# A nanobody against an archaeal DUF3006 protein

How can a binder cover greasy strands while also accommodating the charged helix beside them? The site on this DUF3006 domain-containing protein, from a Nitrososphaerota archaeon, poses that problem, with aliphatic and aromatic side chains lying near glutamates, lysines and arginines. Every structure and binding outcome here is a computer prediction, not a laboratory measurement.

Target: MLVKIQEIIADKVKVVELDIDNYGSVIPLRELELRLPEDDSVIKVLSSCEYAAIFTESDTNESGKTIILANSVSLDELNEEKKRAIDRMNKK

Starting nanobody: EVQLVESGGGLVQAGGSLRLSCAASGSISRILIMGWYRQAPGKQRVVVASINSEGYKYYSNSVKGRFTISRDNAKNTVYLQMNSLKPEDTAVYYCWLYPLLLQSYWGQGTQVTVSS

Numbering is sequential along each chain, not by an antibody scheme. All replacements are in the nanobody, and the residues they contact belong to the target. Each round is compared with the baseline, the best design so far.

## The strands and neighbouring helix

What does p.Leu32Ile do in CDR1, where leucine rests against target Asn71? The variant is expected to be a weaker binder and is set aside. It cannot be placed reliably on the target, so its contacts are unknown. Since the two side chains are isomers, branching next to the backbone may be the difficulty.

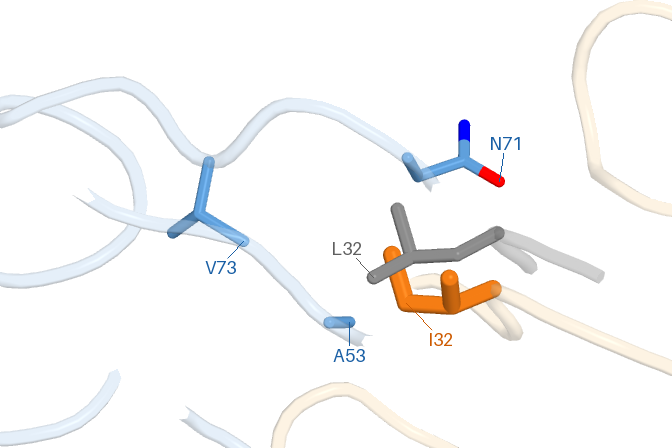
Close-up of p.Leu32Ile near target Ala53, Asn71 and Val73, with the old side chain gray, the new one orange and target residues blue. Throughout, dashed lines are the polar contacts of just the one model drawn; the description keeps to bonds found in a majority of the models.

How do p.Tyr58Asp and p.Leu100Tyr fare together? Tyr58 in CDR2 lies on target Ile68, while Leu100 in CDR3 meets Val73, Glu77 and Glu81. The pair underperforms in silico, with no dependable binding geometry. A carboxylate beside isoleucine could be costly, as could a bulky ring against the helix.

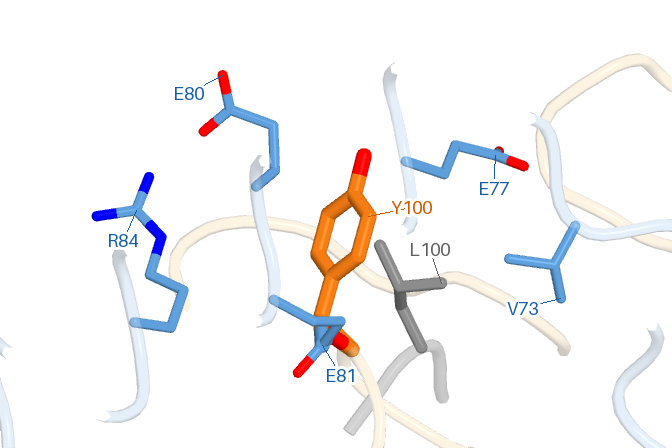
p.Leu100Tyr beside target Val73, Glu77 and Glu81.

What about p.Tyr58Arg with p.Tyr98Leu? Tyr58 covers target Ile68, and Tyr98 in CDR3 touches Met1 and Ala53, hydrogen-bonding to the Met1 backbone. These replacements are expected to reduce affinity. The docking is uncertain, and losing either ring, or the hydrogen bond, might be responsible.

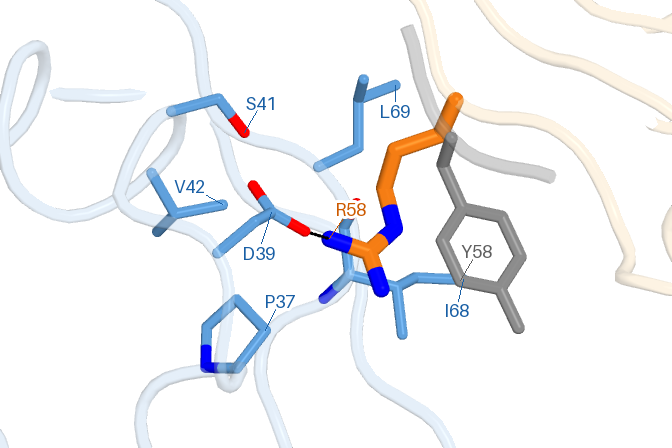
p.Tyr58Arg near target Ser41, Ile68 and Leu69.

What follows from p.Leu32Val and p.Tyr98Thr, which shorten the side chains facing target Asn71 and the Met1–Ala53 patch, respectively? The prediction is a weaker binder, without a trustworthy arrangement. Valine branches as Ile32 does, and threonine lacks tyrosine's reach, so both are suspects.

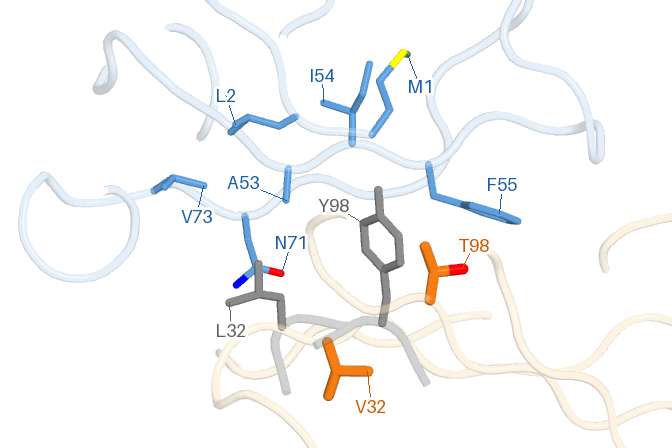
p.Tyr98Thr and p.Leu32Val with target Met1, Ala53, Phe55 and Asn71.

How does CDR3 respond to p.Leu101Phe, where leucine leans on target Glu81? Expected affinity is about the same, and the starting design remains the baseline. The ring keeps Glu81 and also reaches Leu2 and Ile20, so additional contacts need not bring a predicted gain.

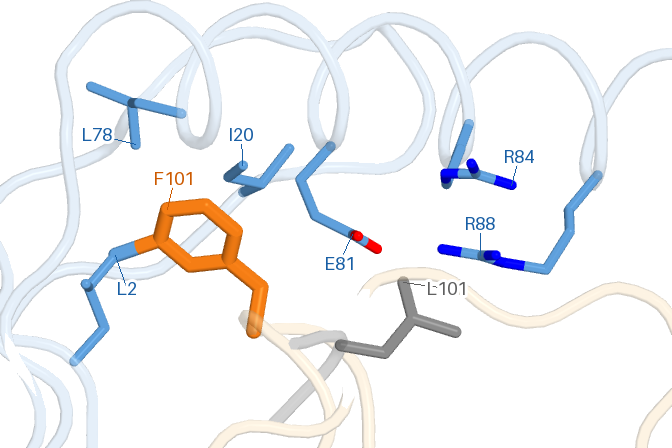
p.Leu101Phe among target Leu2, Ile20 and Glu81.

What is the effect of p.Arg30Lys, p.Leu32Gly and p.Ser53Arg? Arg30 in CDR1 forms a salt bridge with target Glu77, Leu32 touches Asn71, and Ser53 in CDR2 hydrogen-bonds to Asn71. The combination underperforms in silico and is dropped. No reliable complex emerges. Lysine preserves the charge, but glycine removes packing and arginine may crowd the hydrogen bonds; their effects cannot be separated.

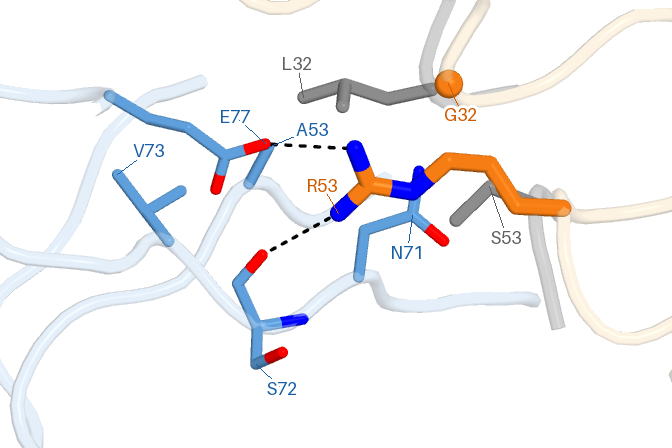
p.Ser53Arg and p.Leu32Gly around target Asn71, Ser72 and Val73.

## The Ile68 patch and the periphery

Where do p.Ser27Leu and p.Tyr58Phe lead? Ser27 in CDR1 has no lasting target contact, and Tyr58 sits on Ile68. This design is expected to be a much stronger binder and becomes the baseline. Leu27 also lacks a steady partner, while Phe58 keeps Ile68. Elsewhere, nanobody Leu101 gains Lys82 and framework Tyr37 loses Phe55. A ring without a hydroxyl may suit the nonpolar patch, but the contacts do not explain so large a gain or assign it to one replacement.

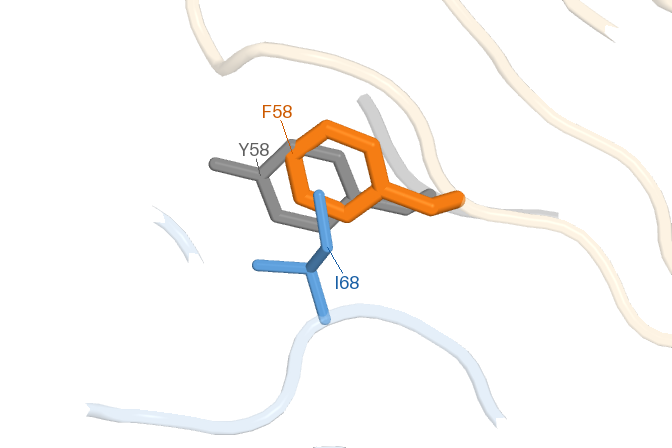
p.Tyr58Phe beside target Ile68.

What happens when p.Leu32Asn and p.Phe58His put polar groups where the nanobody meets target Asn71 and Ile68? A large reduction in affinity is expected, so neither is kept. The binding mode is unresolved, but both positions plausibly favor nonpolar packing.

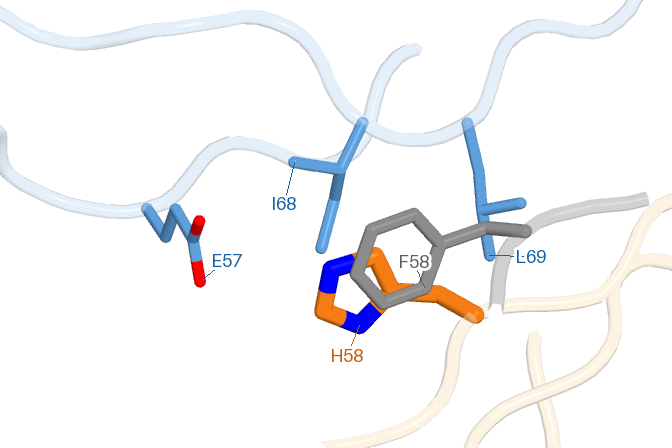
p.Phe58His near target Glu57, Ile68 and Leu69.

How does p.Leu101Trp compare with a leucine that now touches target Glu81 and Lys82? It performs about equally in silico, and leucine stays. Tryptophan trades those partners for Ala85. Together with the phenylalanine result, this suggests room for several hydrophobic shapes.

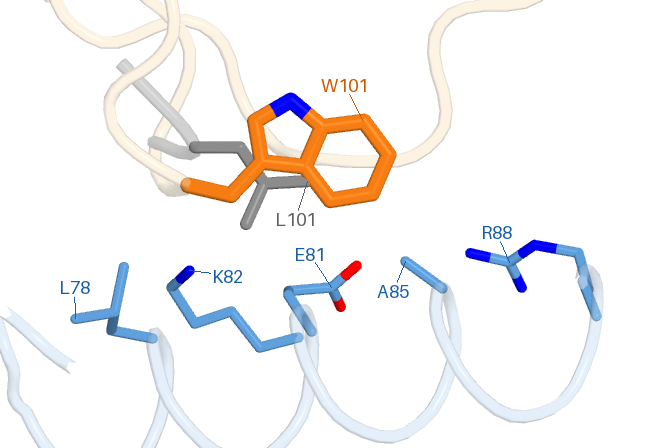
p.Leu101Trp near target Glu81, Lys82 and Ala85.

What comes of p.Lys57Ile in CDR2, where lysine only grazes target Ser41 and Leu69? Affinity is expected to be essentially unchanged, and the baseline stands. Isoleucine merely brushes Ser41, so the position probably contributes little directly.

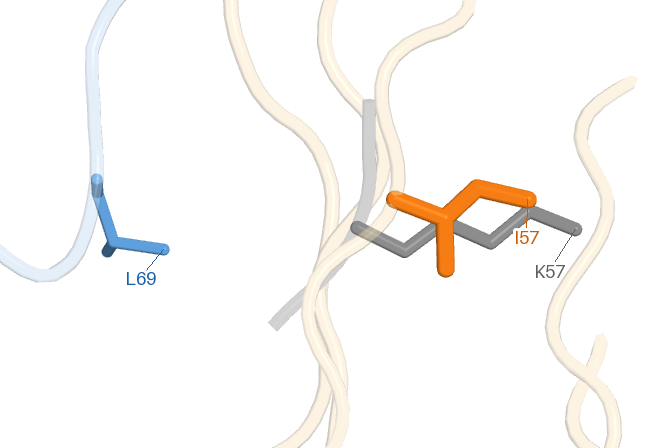
p.Lys57Ile near target Leu69.

## The charged helix and the Leu69 strand

What does p.Leu100Glu do where leucine nestles against target Glu77, Leu78 and Glu81? The variant underperforms badly in silico and is discarded. Glu100 forms a salt bridge with Arg84 but lies close to the like-charged Glu81. Nanobody Leu101 swaps Lys82 for Leu2 and Val73, Ser29 loses Glu81, and Tyr37 regains Phe55. Repulsion and lost hydrophobic packing probably outweigh the new bridge.

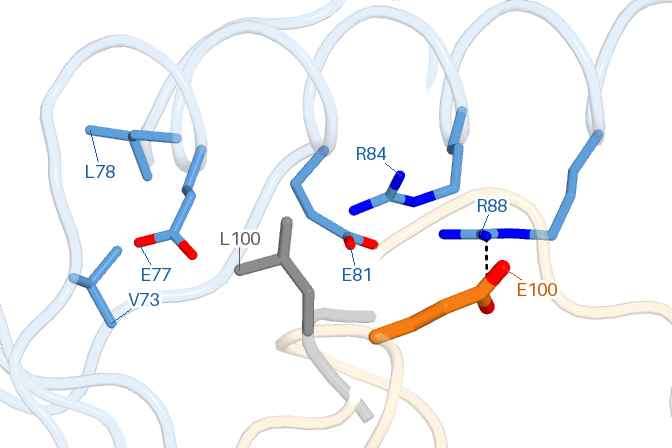
p.Leu100Glu among target Glu77, Leu78, Glu81 and Arg84.

How are p.Ile33Trp and p.Ser50Met received? Ile33 in CDR1 contacts target Phe55, Leu69 and Asn71, whereas Ser50 in CDR2 scarcely reaches Leu69. The result is expected to be a far weaker binder and is not retained. Its placement is unreliable. Tryptophan may overfill a snug space, though methionine could share the blame.

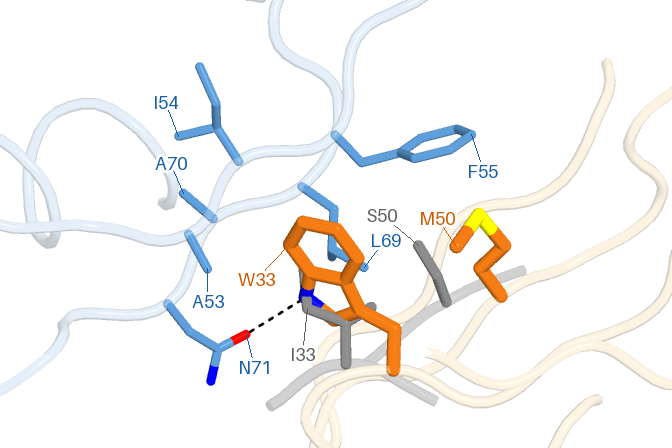
p.Ile33Trp and p.Ser50Met facing target Phe55, Leu69 and Asn71.

What does p.Leu27Gln change, given that Leu27 has no steady target partner? It is expected to enhance affinity and joins the baseline. Glutamine hydrogen-bonds to Arg88, likely because its long, neutral side chain offers an acceptor that leucine lacks.

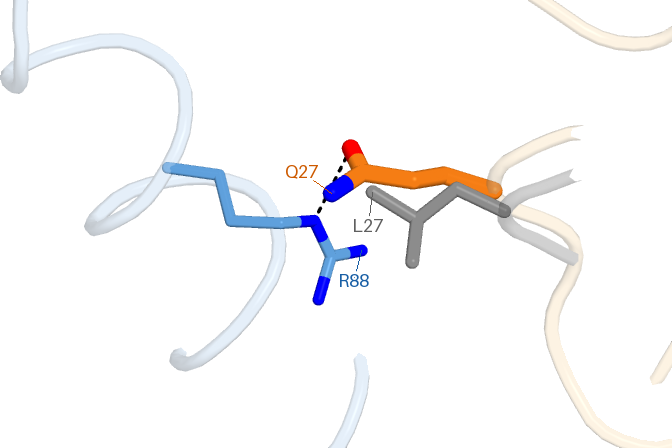
p.Leu27Gln beside target Arg88.

How do p.Ser50Ile, p.Lys57Thr and p.Leu100Val act together? Ser50 and Lys57 only skim target Leu69, while Leu100 meets Glu77, Leu78 and Glu81. The trio outperforms the baseline in silico by a wide margin, and all three are carried forward.

Ile50 now lies against Ile68 and Leu69, Thr57 remains marginal, and Val100 keeps leucine's partners. Nanobody Phe58 gains Glu57 and Leu102 gains Leu78, while Val47 loses Ile68 and Tyr98 loses Ala53. Filling a hydrophobic gap at position 50 is an attractive explanation, but no variant isolates it.

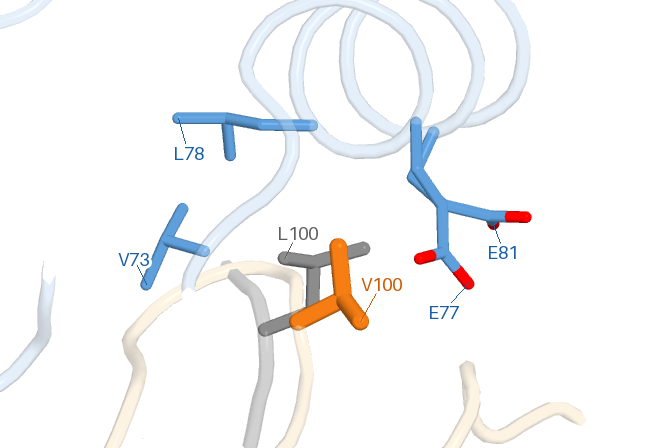
p.Leu100Val against target Glu77, Leu78 and Glu81.

## The surroundings of Asn71 and Glu81

What results from p.Ile33Leu with p.Glu54Tyr? Ile33 fits against target Phe55, Leu69, Ala70 and Asn71, and Glu54 in CDR2 hardly meets Val45. The pair is expected to reduce affinity sharply and is rejected.

Tyr54 contacts Val45 and Asn71 and hydrogen-bonds to Ser72, but the nanobody shifts and Leu33 retains only glancing contacts. Despite further new hydrogen bonds from nanobody Ser29 and Arg30, Ile50 loses Ile68 and Tyr56 loses Lys44. Loosened central packing is the likely cost, whichever replacement causes it.

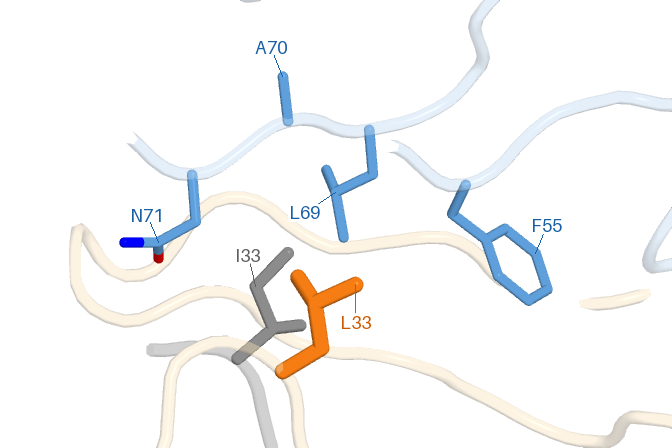
p.Ile33Leu facing target Phe55, Leu69, Ala70 and Asn71.

How does CDR2 take p.Asn52Ile and p.Tyr56Trp? Asn52 touches target Leu69 and Asn71 and hydrogen-bonds to the Ala70 backbone; Tyr56 covers Ser41, Lys44 and Val45. A much weaker binder is expected, so the baseline holds. The modelled complex is too uncertain to read, but isoleucine cannot make that side-chain hydrogen bond, and tryptophan may be too broad.

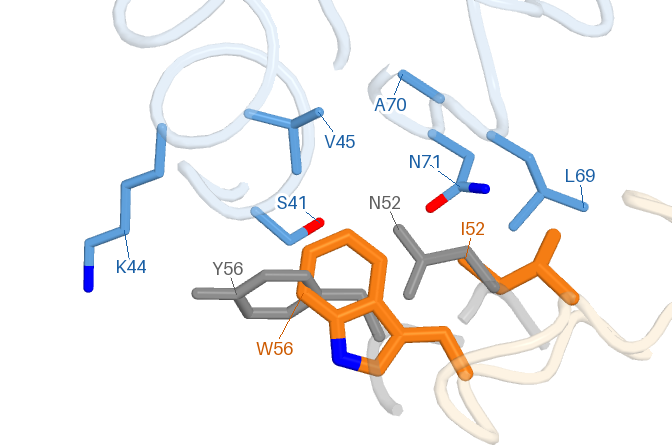
p.Tyr56Trp and p.Asn52Ile near target Ser41, Lys44, Val45, Leu69, Ala70 and Asn71.

What do p.Ser29Arg and p.Val100Phe do along the helix? Ser29 in CDR1 touches target Glu81, and Val100 contacts Glu77, Leu78 and Glu81. This pair underperforms severely in silico and is not kept. Arg29 forms a salt bridge with Glu81 but approaches the positive Arg84 and Arg88. Phe100 exchanges Leu78 for Val73, while nanobody Ile33, Leu101 and Leu102 each lose a contact. Repulsion, crowding or both may be at work.

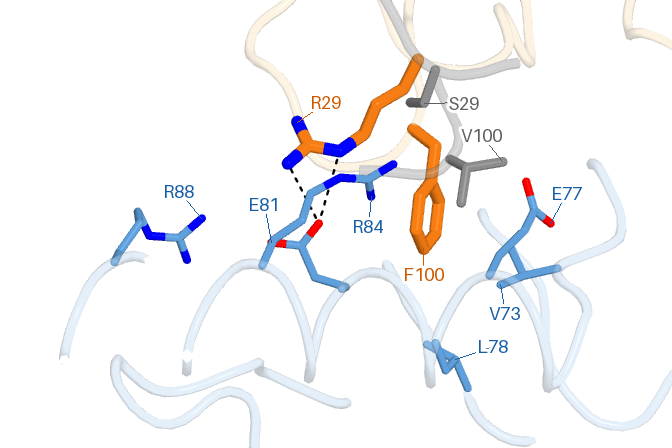
p.Val100Phe and p.Ser29Arg along target Glu77, Leu78, Glu81, Arg84 and Arg88.

## The assembled interface

The best design carries p.Ser27Gln, p.Ser50Ile, p.Lys57Thr, p.Tyr58Phe and p.Leu100Val. It is expected to be a far stronger binder than the starting nanobody, and its interface is predicted with confidence.

Final nanobody: EVQLVESGGGLVQAGGSLRLSCAASGQISRILIMGWYRQAPGKQRVVVAIINSEGYTFYSNSVKGRFTISRDNAKNTVYLQMNSLKPEDTAVYYCWLYPVLLQSYWGQGTQVTVSS

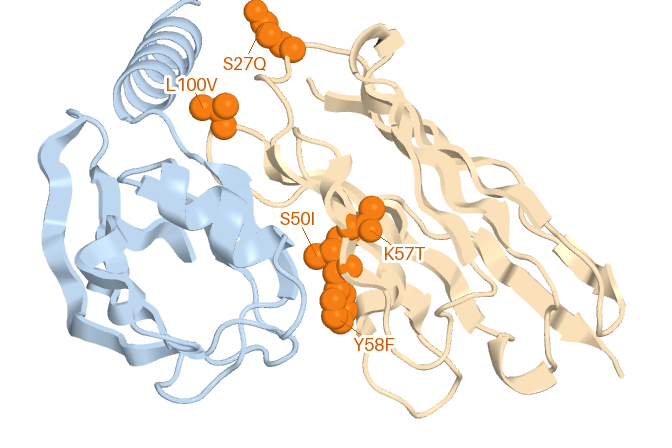
The final complex, with the target pale blue, the nanobody pale orange and side chains that differ from the start as orange spheres.

What does this target want from a binder? On its strands, the predictions favor closely fitted hydrophobic side chains: nanobody Leu32 against Asn71, Ile33 across Phe55 and Leu69, Ile50 and Phe58 at Ile68, and Trp96 and Tyr98 on Phe55. Compact polar residues, Asn52 and Ser53, supply hydrogen bonds to target Ala70 and Asn71, while Tyr56 covers the helix bearing Val45. Several of these preferences rest on combined replacements, and Trp96 is never varied.

Along the charged helix, the predictions favor a modest aliphatic residue at nanobody position 100 and neutral glutamine at 27, within reach of target Arg88. Nanobody Arg30 pairs with Glu77, and Leu102 covers Leu2 and Leu78. Positions 57 and 101 appear tolerant.

The predictions argue against isoleucine at nanobody position 32 and glutamate at 100. Less conclusively, they disfavor charged or more polar residues at 58, rings at 100 and reshaping Ile33. Above all, they warn against a salt bridge that also brings like charges together.